# Reading a nanobody interface with a Kurthia DUF4440 protein

The target, a DUF4440 domain-containing protein from Kurthia: MNEEIFALERRLMKRTRQDFEQLLADDFYEIGTSGKTYTKGIELDTLLENTVVTELPDILNFRIHELSATVIQALYDTVEFSGRRSHRSSLWRKTNDTWQLFFHQGTSF

The starting binder, a nanobody: QVQLVESGGGLVQAGGSLRLSCAASGFTISGLNTYWYRQAPGKEREWVAAISGSGDRTEYADSVKGRFTISRDNAKNTVYLQMNSLKPEDTAVYYCYVEGLYGYWGQGTQVTVSA

Backbone model:
Amino acid sequence: MNEEIFALERRLMKRTRQDFEQLLADDFYEIGTSGKTYTKGIELDTLLENTVVTELPDILNFRIHELSATVIQALYDTVEFSGRRSHRSSLWRKTNDTWQLFFHQGTSF
Amino acid sequence: QVQLVESGGGLVQAGGSLRLSCAASGFTISGLNTYWYRQAPGKEREWVAAISGSGDRTEYADSVKGRFTISRDNAKNTVYLQMNSLKPEDTAVYYCYVEGLYGYWGQGTQVTVSA
């Protein structure tokens, strides 16, 4: 549950095409730290084949709110290698026993 | 490996120019909005300039309008900040930020403008 969603967030942070295709819902929507918005197709178009991020940001204060039997909100902070900090909110939906991310928002602080 | 690397900073006299680069490796920045921010000692980080993913829209903070120009070269996977008519108050660490899922910040490059 908490550990499962945490692991999925970290998988997405590695930015592999396989994970984006598997773990992003088709209706995925993101509001970036600047206030601009992005879709699954845009995220997939930026990926190079066989690229893996090996240094991930620190995740702090990770917690989950179960909004329904099939919808979970994850709330946490990230601290990037540069020292930049962001508040993060994600919404995950469970379909056929698999979780997919359908919403993510980051806010710099 | 996924990285954003800023370069082109340094020491320059007031009235001078510098060109900063933000080069992406491990992913393509075409289609992603890119921003320059700066942070002076003892101050809050501030936004400086933005360029749309297509490159057809640019925006600037009032403090740099007419002096700074943001541009992109998608063939080189790089965004630039041309800084002209530099002033001592432009002294800061300059960061690029590329939007996308979780976003990416560079490490920063120091710009120092001496009187």
């Amino acid at each position: 549950m908490n550990e499962e969603i945490f692991a999925l967030e970290r998988r997405l942070m590695k930015r592999t095409r396989q994970d984006f295709e598997q773990l992003l819902a088709d209706d995925f929507y993101e509001i970036g730290t600047s206030g601009k918005t992005y879709t699954k197709g845009i995220e997939l178009d930026t990926l190079l084949e066989n690229t893996v991020v090996t240094e991930l940001p620190d995740i702090l204060n990770f917690r989950i709110h179960e909004l329904s039997a099939t919808v979970i909100q994850a709330l946490y902070d990230t601290v990037e290698f540069s020292g930049r900090r962001s508040h993060r909110s994600s919404l995950w939906r469970k379909t056929n026993d698999t979780w997919q991310l359908f919403f993510h928002q980051g806010t710099s602080f | 490996q996924v990285q954003l690397v800023e370069s082109g900073g340094g020491l320059v006299q007031a009235g001078g120019s510098l060109r900063l680069s933000c080069a992406a490796s491990g992913f393509t920045i075409s289609g992603l909005n890119t921003y320059w921010y700066r942070q002076a000692p003892g101050k809050e980080r501030e936004w400086v300039a933005a360029i749309s993913g297509s490159g057809d829209r640019t925006e600037y903070a009032d403090s740099v309008k007419g002096r700074f120009t943001i541009s992109r070269d998608n063939a080189k996977n790089t965004v630039y900040l041309q800084m002209n008519s530099l002033k001592p108050e432009d002294t800061a660490v300059y960061y690029c930020y590329v939007e996308g899922l979780y976003g990416y910040w560079g490490q920063g490059t120091q710009v120092t403008v001496s009187a």

All structures and outcomes here are computer predictions, not laboratory measurements. Residues are numbered sequentially along each chain, without an antibody scheme.

The site spans helices, strands and loops. The binder's CDR3 loop reaches a pocket lined by target Leu12, Met13, Phe20, Phe28 and His104, with charged residues nearby. CDR1 lies along target Ser34, Tyr38 and Thr46.

Each variant makes one or two swaps in the incumbent, the best design so far, and is compared with it. Swaps carry forward only when the variant is favored.

## The CDR3 tip

Problem: What happens with phenylalanine in place of both Leu101 and Tyr102 in the binder?

Solution: Predicted affinity decreases. Binder Leu101 nestles against target Leu12, Phe20, Phe28 and His104, while Tyr102 hydrogen-bonds to target Glu9. The variant cannot be placed reliably, so the added bulk, the missing hydroxyl or both could be responsible.

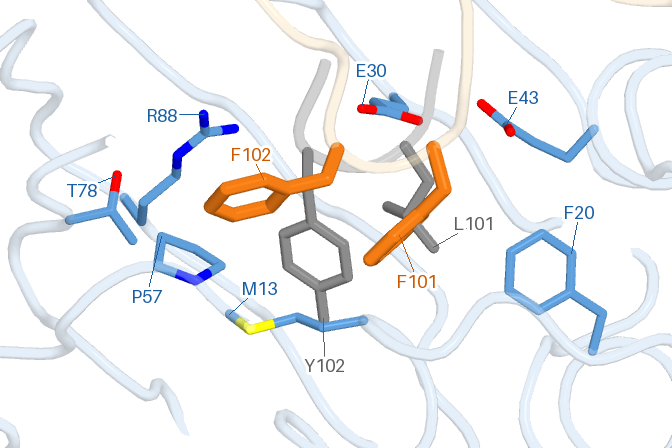
Phenylalanine in place of binder Leu101 and Tyr102 near target Met13, Phe20 and Arg88, with old side chains gray, new ones orange and target residues blue. Only one of the repeated predictions is pictured each time, with dashes for its possible hydrogen bonds; the text goes by what most predictions agree on, which may be fewer bonds.

Problem: How does leucine in place of binder Tyr102 fare?

Solution: The calculation disfavors it. Tyrosine's ring rests against target Leu12, Met13, Arg88 and His104. No dependable pose emerges for leucine, which is hydrophobic but has neither a flat ring nor a hydroxyl.

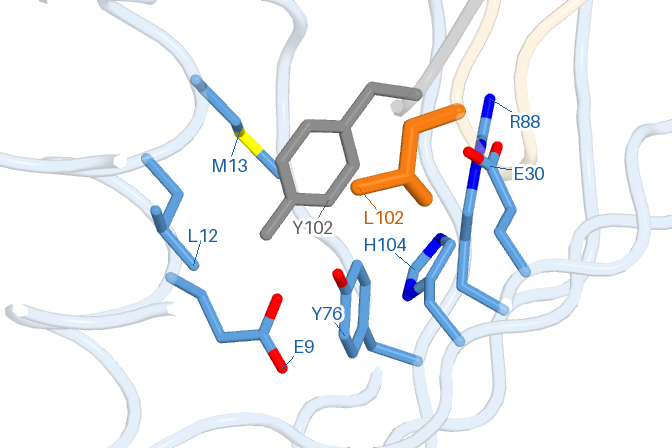
Leucine in place of binder Tyr102, overlaid on the incumbent's pose near target Glu9, Leu12 and Arg88.

Problem: What about threonine in place of binder Gly26, with aspartate in place of Tyr102?

Solution: This pair is disfavored by the calculation. Gly26 makes a backbone hydrogen bond to target Thr51, but the variant's contacts are uncertain. Aspartate plausibly suits the pocket poorly, bringing negative charge toward target Glu9, though neither swap is isolated.

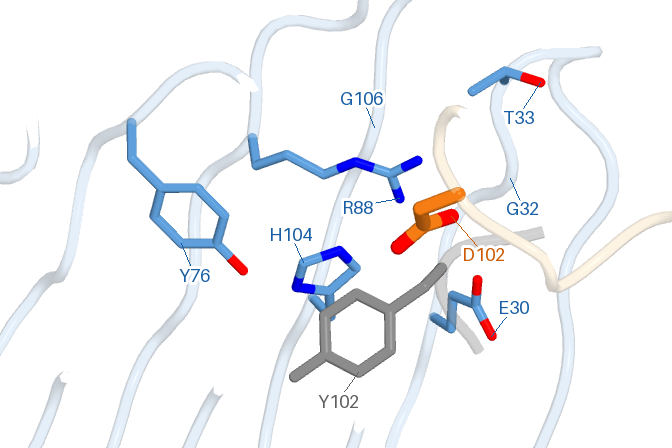
Aspartate in place of binder Tyr102, overlaid on the incumbent's pose near target Glu30, Arg88 and His104.

## CDR1 and its neighbors

Problem: What follows from tyrosine in place of binder Phe27 and glutamate in place of Tyr97?

Solution: Predicted affinity falls. Phe27 only grazes target Thr46 and Leu48, and Tyr97 leans on target Thr33. Trading that ring for a charge may cost packing, but without a trustworthy pose the cause stays open.

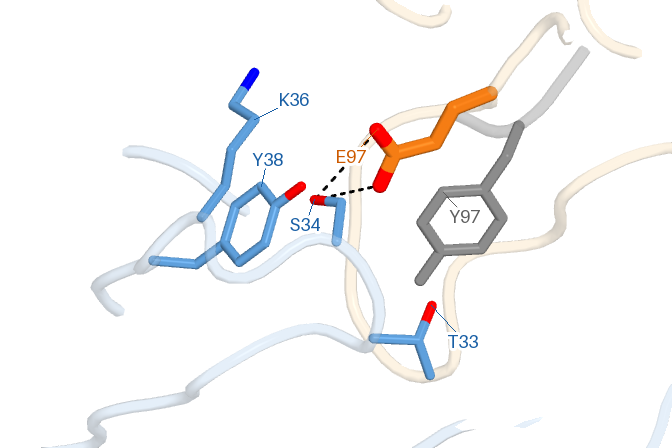
Glutamate in place of binder Tyr97, near target Thr33, Ser34 and Lys36.

Problem: How does the binder respond to serine in place of Thr28 and tyrosine in place of Asn33?

Solution: Predicted affinity increases greatly, and this variant becomes the incumbent. Ser28 preserves threonine's packing and backbone hydrogen bond with target Thr46. Tyr33 keeps the backbone bond to target Tyr38 and adds packing against target Ser34 and Lys36. Binder Tyr35 also gains contact with target Thr33, and the backbone of binder Gly103 bonds to target Arg15. The broad new ring is a plausible cause, although the two swaps cannot be separated.

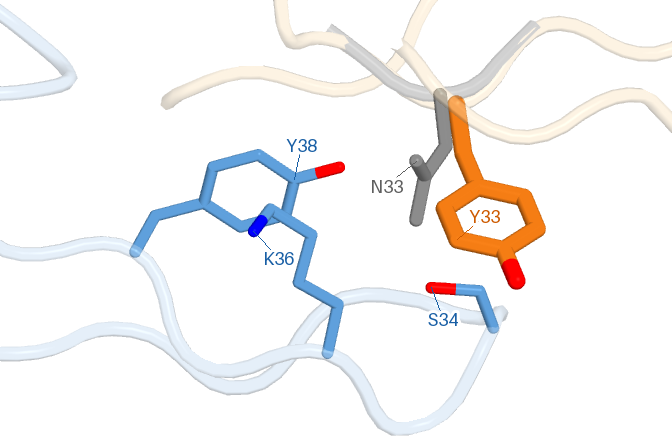
Tyrosine in place of binder Asn33, beside target Ser34, Lys36 and Tyr38.

## The pocket and the CDR1 flank

Problem: What does phenylalanine in place of binder Tyr102 do by itself?

Solution: The calculation strongly disfavors it. The ring keeps its packing partners and the backbone still bonds to target Arg88, but the hydrogen bond to target Glu9 disappears. Some contacts of binder Val2 and Tyr33 go too. Since only a hydroxyl is removed, its bond to Glu9 appears important.

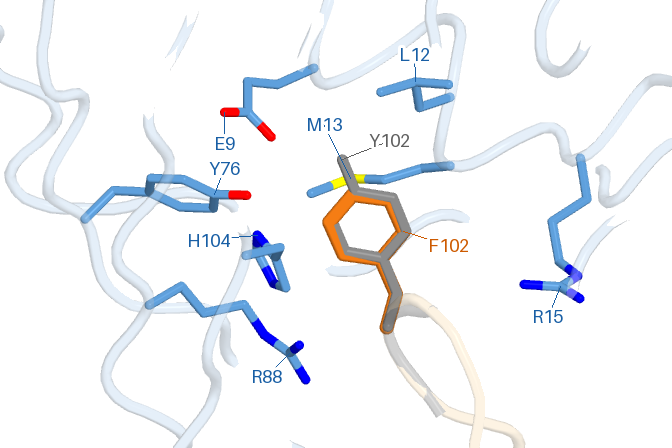
Phenylalanine in place of binder Tyr102, among target Glu9, Leu12, Met13 and Arg88.

Problem: What comes of glutamate in place of binder Gly31 and aspartate in place of Tyr104?

Solution: Predicted affinity decreases. Glu31 reaches target Ile42, which glycine does not, but sits close to target Asp45. Asp104 gives up tyrosine's packing against target Arg15 and lies near target Glu80. Repulsion between like charges may contribute at either position.

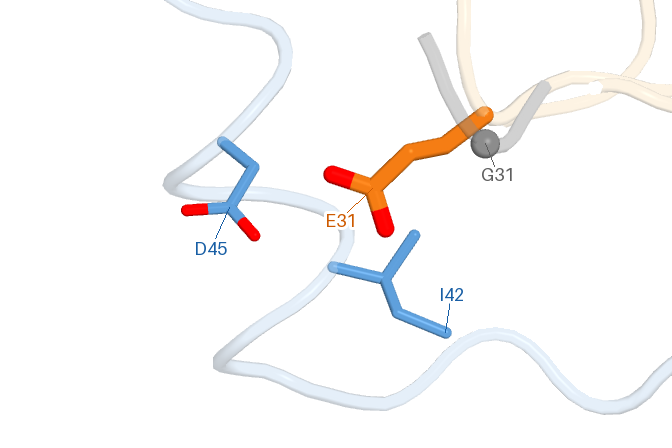
Glutamate in place of binder Gly31, near target Ile42 and Asp45.

Problem: How does asparagine in place of both Ser28 and Tyr33 affect the binder?

Solution: The variant is heavily disfavored by the calculation. Asn28 keeps its hold on target Thr46 and adds contact with target Leu48. Asn33 hydrogen-bonds to target Ser34 but loses the ring's packing there and on target Lys36. This fits a preference for tyrosine at 33, though position 28 again changes with it.

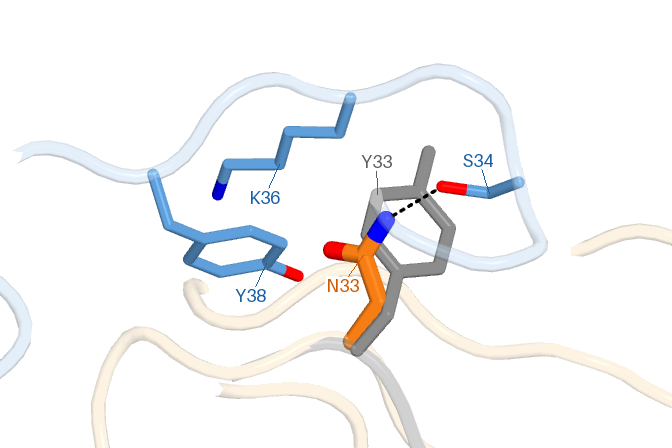
Asparagine in place of binder Tyr33, beside target Ser34, Lys36 and Tyr38.

Problem: What is the effect of serine in place of binder Tyr102?

Solution: Predicted affinity drops sharply, and no reliable pose is found. Serine has a hydroxyl, but is probably too short to reach target Glu9 or fill the space left by the ring.

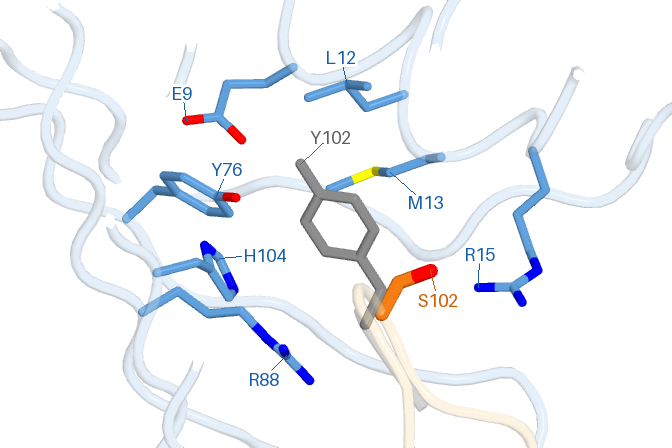
Serine in place of binder Tyr102, near target Glu9, Met13 and His104.

Problem: And phenylalanine in place of binder Leu32?

Solution: The calculation disfavors it by a wide margin. Leucine touches both target Tyr38 and Thr46, whereas phenylalanine keeps only Thr46. Binder Ser28 and Tyr33 also lose packing, suggesting that the larger, rigid ring unsettles CDR1.

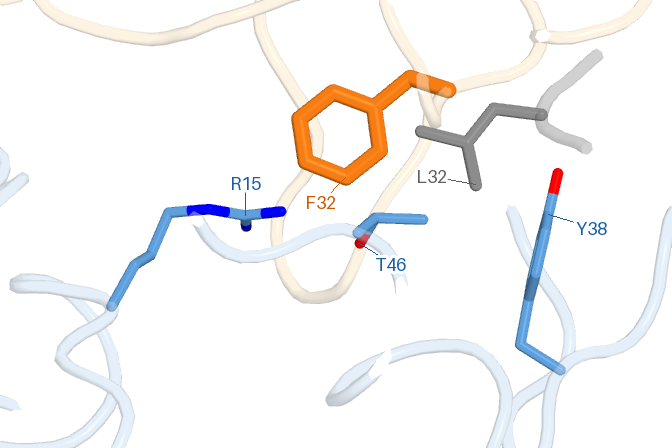
Phenylalanine in place of binder Leu32, near target Arg15, Tyr38 and Thr46.

## Along CDR3

Problem: What results from glutamine in place of both Ser28 and Glu99 in the binder?

Solution: There is a large decrease in predicted affinity. Ser28 sits against target Thr46, while Glu99 hydrogen-bonds to the target backbone at Thr33 and Ser34 and to the side chains of Ser34 and Tyr38. Glutamine replaces an accepting oxygen with a donor group, which could break that network. The pose is uncertain, however, and Gln28 may contribute.

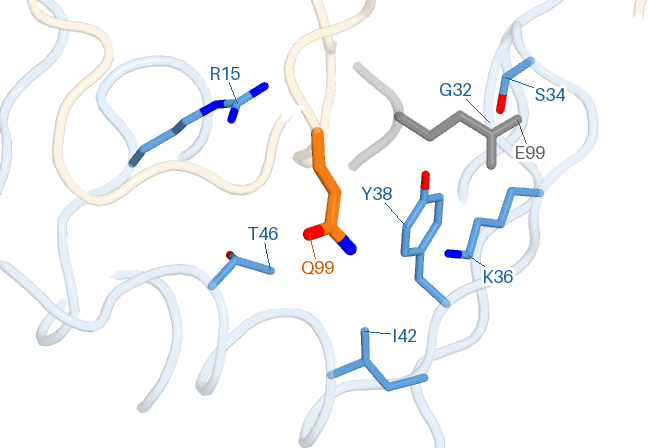
Glutamine in place of binder Glu99, near target Gly32, Ser34 and Tyr38.

Problem: How does tryptophan in place of binder Leu101 fare alongside phenylalanine in place of Tyr102?

Solution: The pair is strongly disfavored by the calculation and has no well-defined pose. Tryptophan may crowd the space leucine fills beside target Phe20 and Phe28, but Phe102 is already very costly alone, so tryptophan's share is unknown.

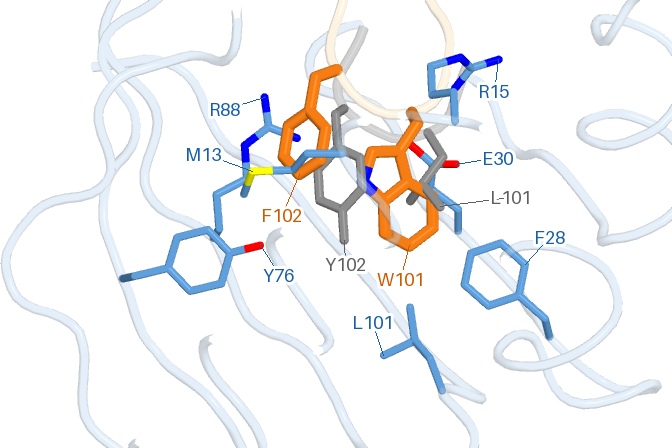
Tryptophan in place of binder Leu101 and phenylalanine in place of Tyr102, near target Met13, Phe28 and Arg88.

## The target helix around Ile42

Problem: What happens with leucine in place of binder Gly31?

Solution: The calculation favors it, making it the new incumbent. Glycine merely brushes target Lys36 and Tyr38, whereas leucine settles against target Ile42. Binder Leu101 also gains packing against target Glu30. Glutamate at 31 reaches Ile42 too, but leucine probably suits that hydrophobic surface better and brings no charge toward target Asp45.

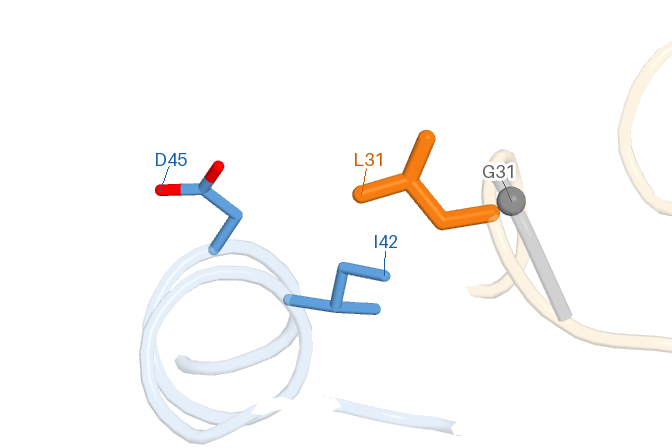
Leucine in place of binder Gly31, near target Ile42 and Asp45.

Problem: What about aspartate in place of binder Phe27, with proline in place of Gly100?

Solution: Predicted affinity decreases steeply. Both original residues make only glancing contact, Phe27 around target Thr46 and Gly100 at target Glu30 and Glu43, and the variant cannot be positioned with confidence. Contacts explain little here; either swap might distort its own loop.

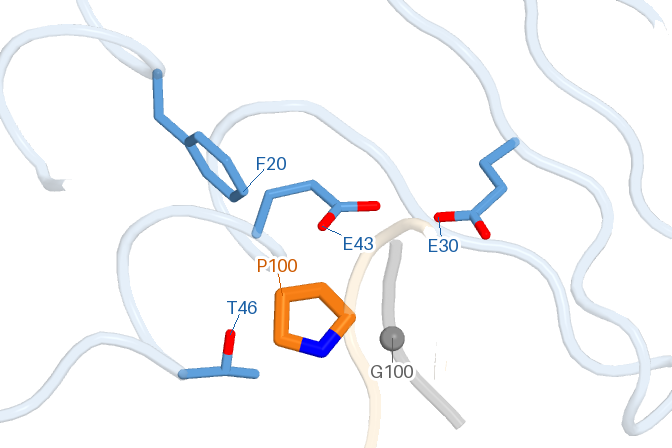
Proline in place of binder Gly100, near target Phe20, Glu30 and Glu43.

## The pocket and the Ser34 loop

Problem: What do asparagine in place of binder Leu32 and phenylalanine in place of binder Leu101 do together?

Solution: They are strongly disfavored by the calculation. Asn32 retains target Tyr38 but loses Thr46. Phe101 keeps the backbone hydrogen bonds and picks up target Leu12, Leu24 and the target's own Leu101, while giving up packing against target Glu30 and His104. New hydrophobic contacts thus guarantee nothing, though either swap could drive the loss.

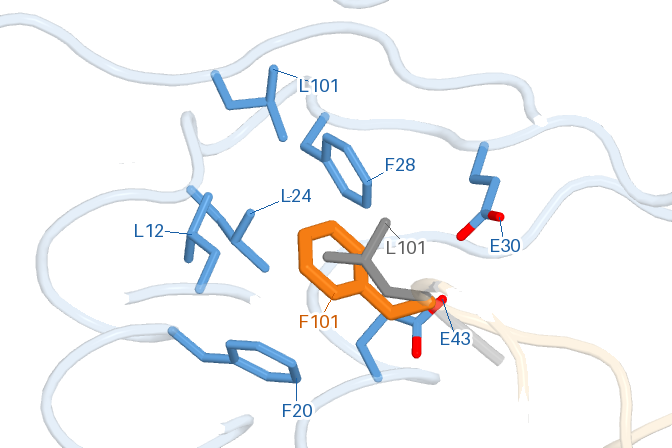
Phenylalanine in place of binder Leu101, among target Leu12, Phe20, Leu24 and Phe28.

Problem: How does the binder fare with leucine in place of Tyr35 and tyrosine in place of Glu99?

Solution: Predicted affinity falls a long way. Both original residues pack against and hydrogen-bond to the target loop at Thr33 and Ser34. No credible pose emerges, but disruption of that polar network is a reasonable inference.

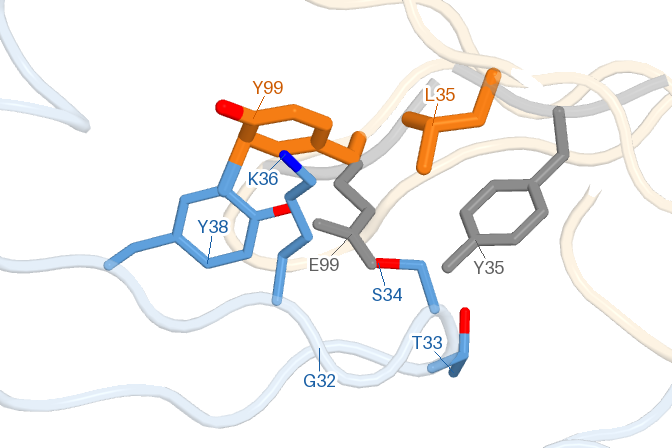
Tyrosine in place of binder Glu99 and leucine in place of Tyr35, near target Thr33, Ser34 and Tyr38.

Problem: What follows from histidine in place of binder Phe27 and glutamate in place of Tyr102?

Solution: The calculation heavily disfavors the pair, leaving its placement uncertain. Glutamate lacks the ring and, when charged, cannot donate a hydrogen bond to target Glu9. The effect of changing the lightly engaged Phe27 is unresolved.

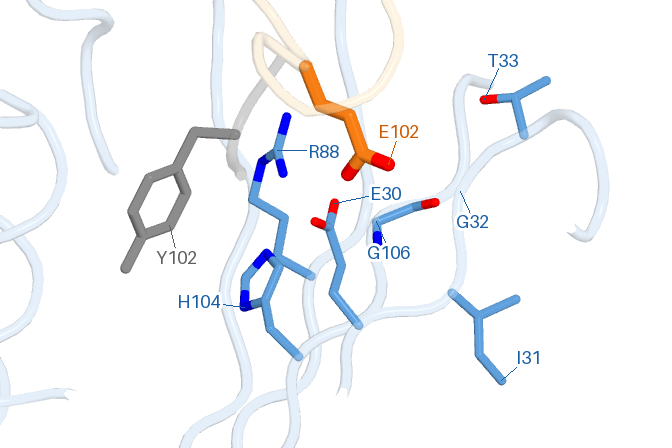
Glutamate in place of binder Tyr102, overlaid on the incumbent's pose near target Glu30, Arg88 and His104.

Problem: What does alanine in place of binder Gly100 do?

Solution: Predicted affinity decreases. Like glycine, alanine hardly meets the target, yet binder Glu99 loses packing against target Ser34 and binder Gly103 loses its backbone bond to target Arg15. The added methyl group may shift a loop shape that glycine permits.

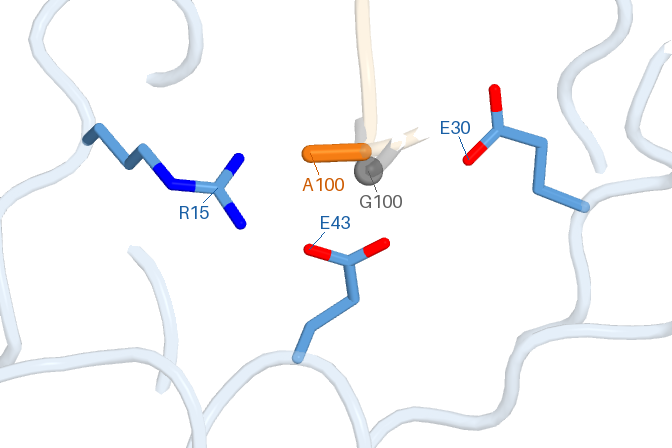
Alanine in place of binder Gly100, near target Arg15, Glu30 and Glu43.

## The whole interface

The best design carries serine in place of Thr28, leucine in place of Gly31 and tyrosine in place of Asn33. The calculation strongly favors it over the start, and its interface is predicted with confidence.

Its sequence: QVQLVESGGGLVQAGGSLRLSCAASGFSISLLYTYWYRQAPGKEREWVAAISGSGDRTEYADSVKGRFTISRDNAKNTVYLQMNSLKPEDTAVYYCYVEGLYGYWGQGTQVTVSA

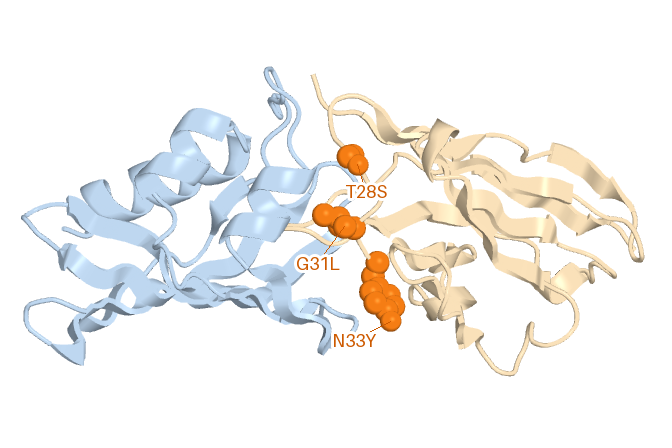
The final complex, with the target pale blue, the binder pale orange and side chains that differ from the start as orange spheres.

In CDR3, the predictions favor tyrosine at binder position 102, with a ring to fill the pocket and a hydroxyl for target Glu9, and glycine over alanine at 100. On the weaker evidence of paired swaps, they also favor leucine at 101 against target Phe20 and Phe28, and binder Glu99 and Tyr35 as hydrogen-bond partners around target Ser34.

In CDR1, they favor leucine at 31 against target Ile42 and leucine at 32 spanning target Tyr38 and Thr46. Tyrosine at 33, over target Ser34 and Lys36, is favored together with serine at 28, whose backbone bonds to target Thr46.

The predictions argue against replacing binder Tyr102 or enlarging Leu32 or Gly100. More tentatively, they discourage aromatic bulk at binder position 101, changes to binder Phe27, and acidic side chains near target Asp45 or Glu80.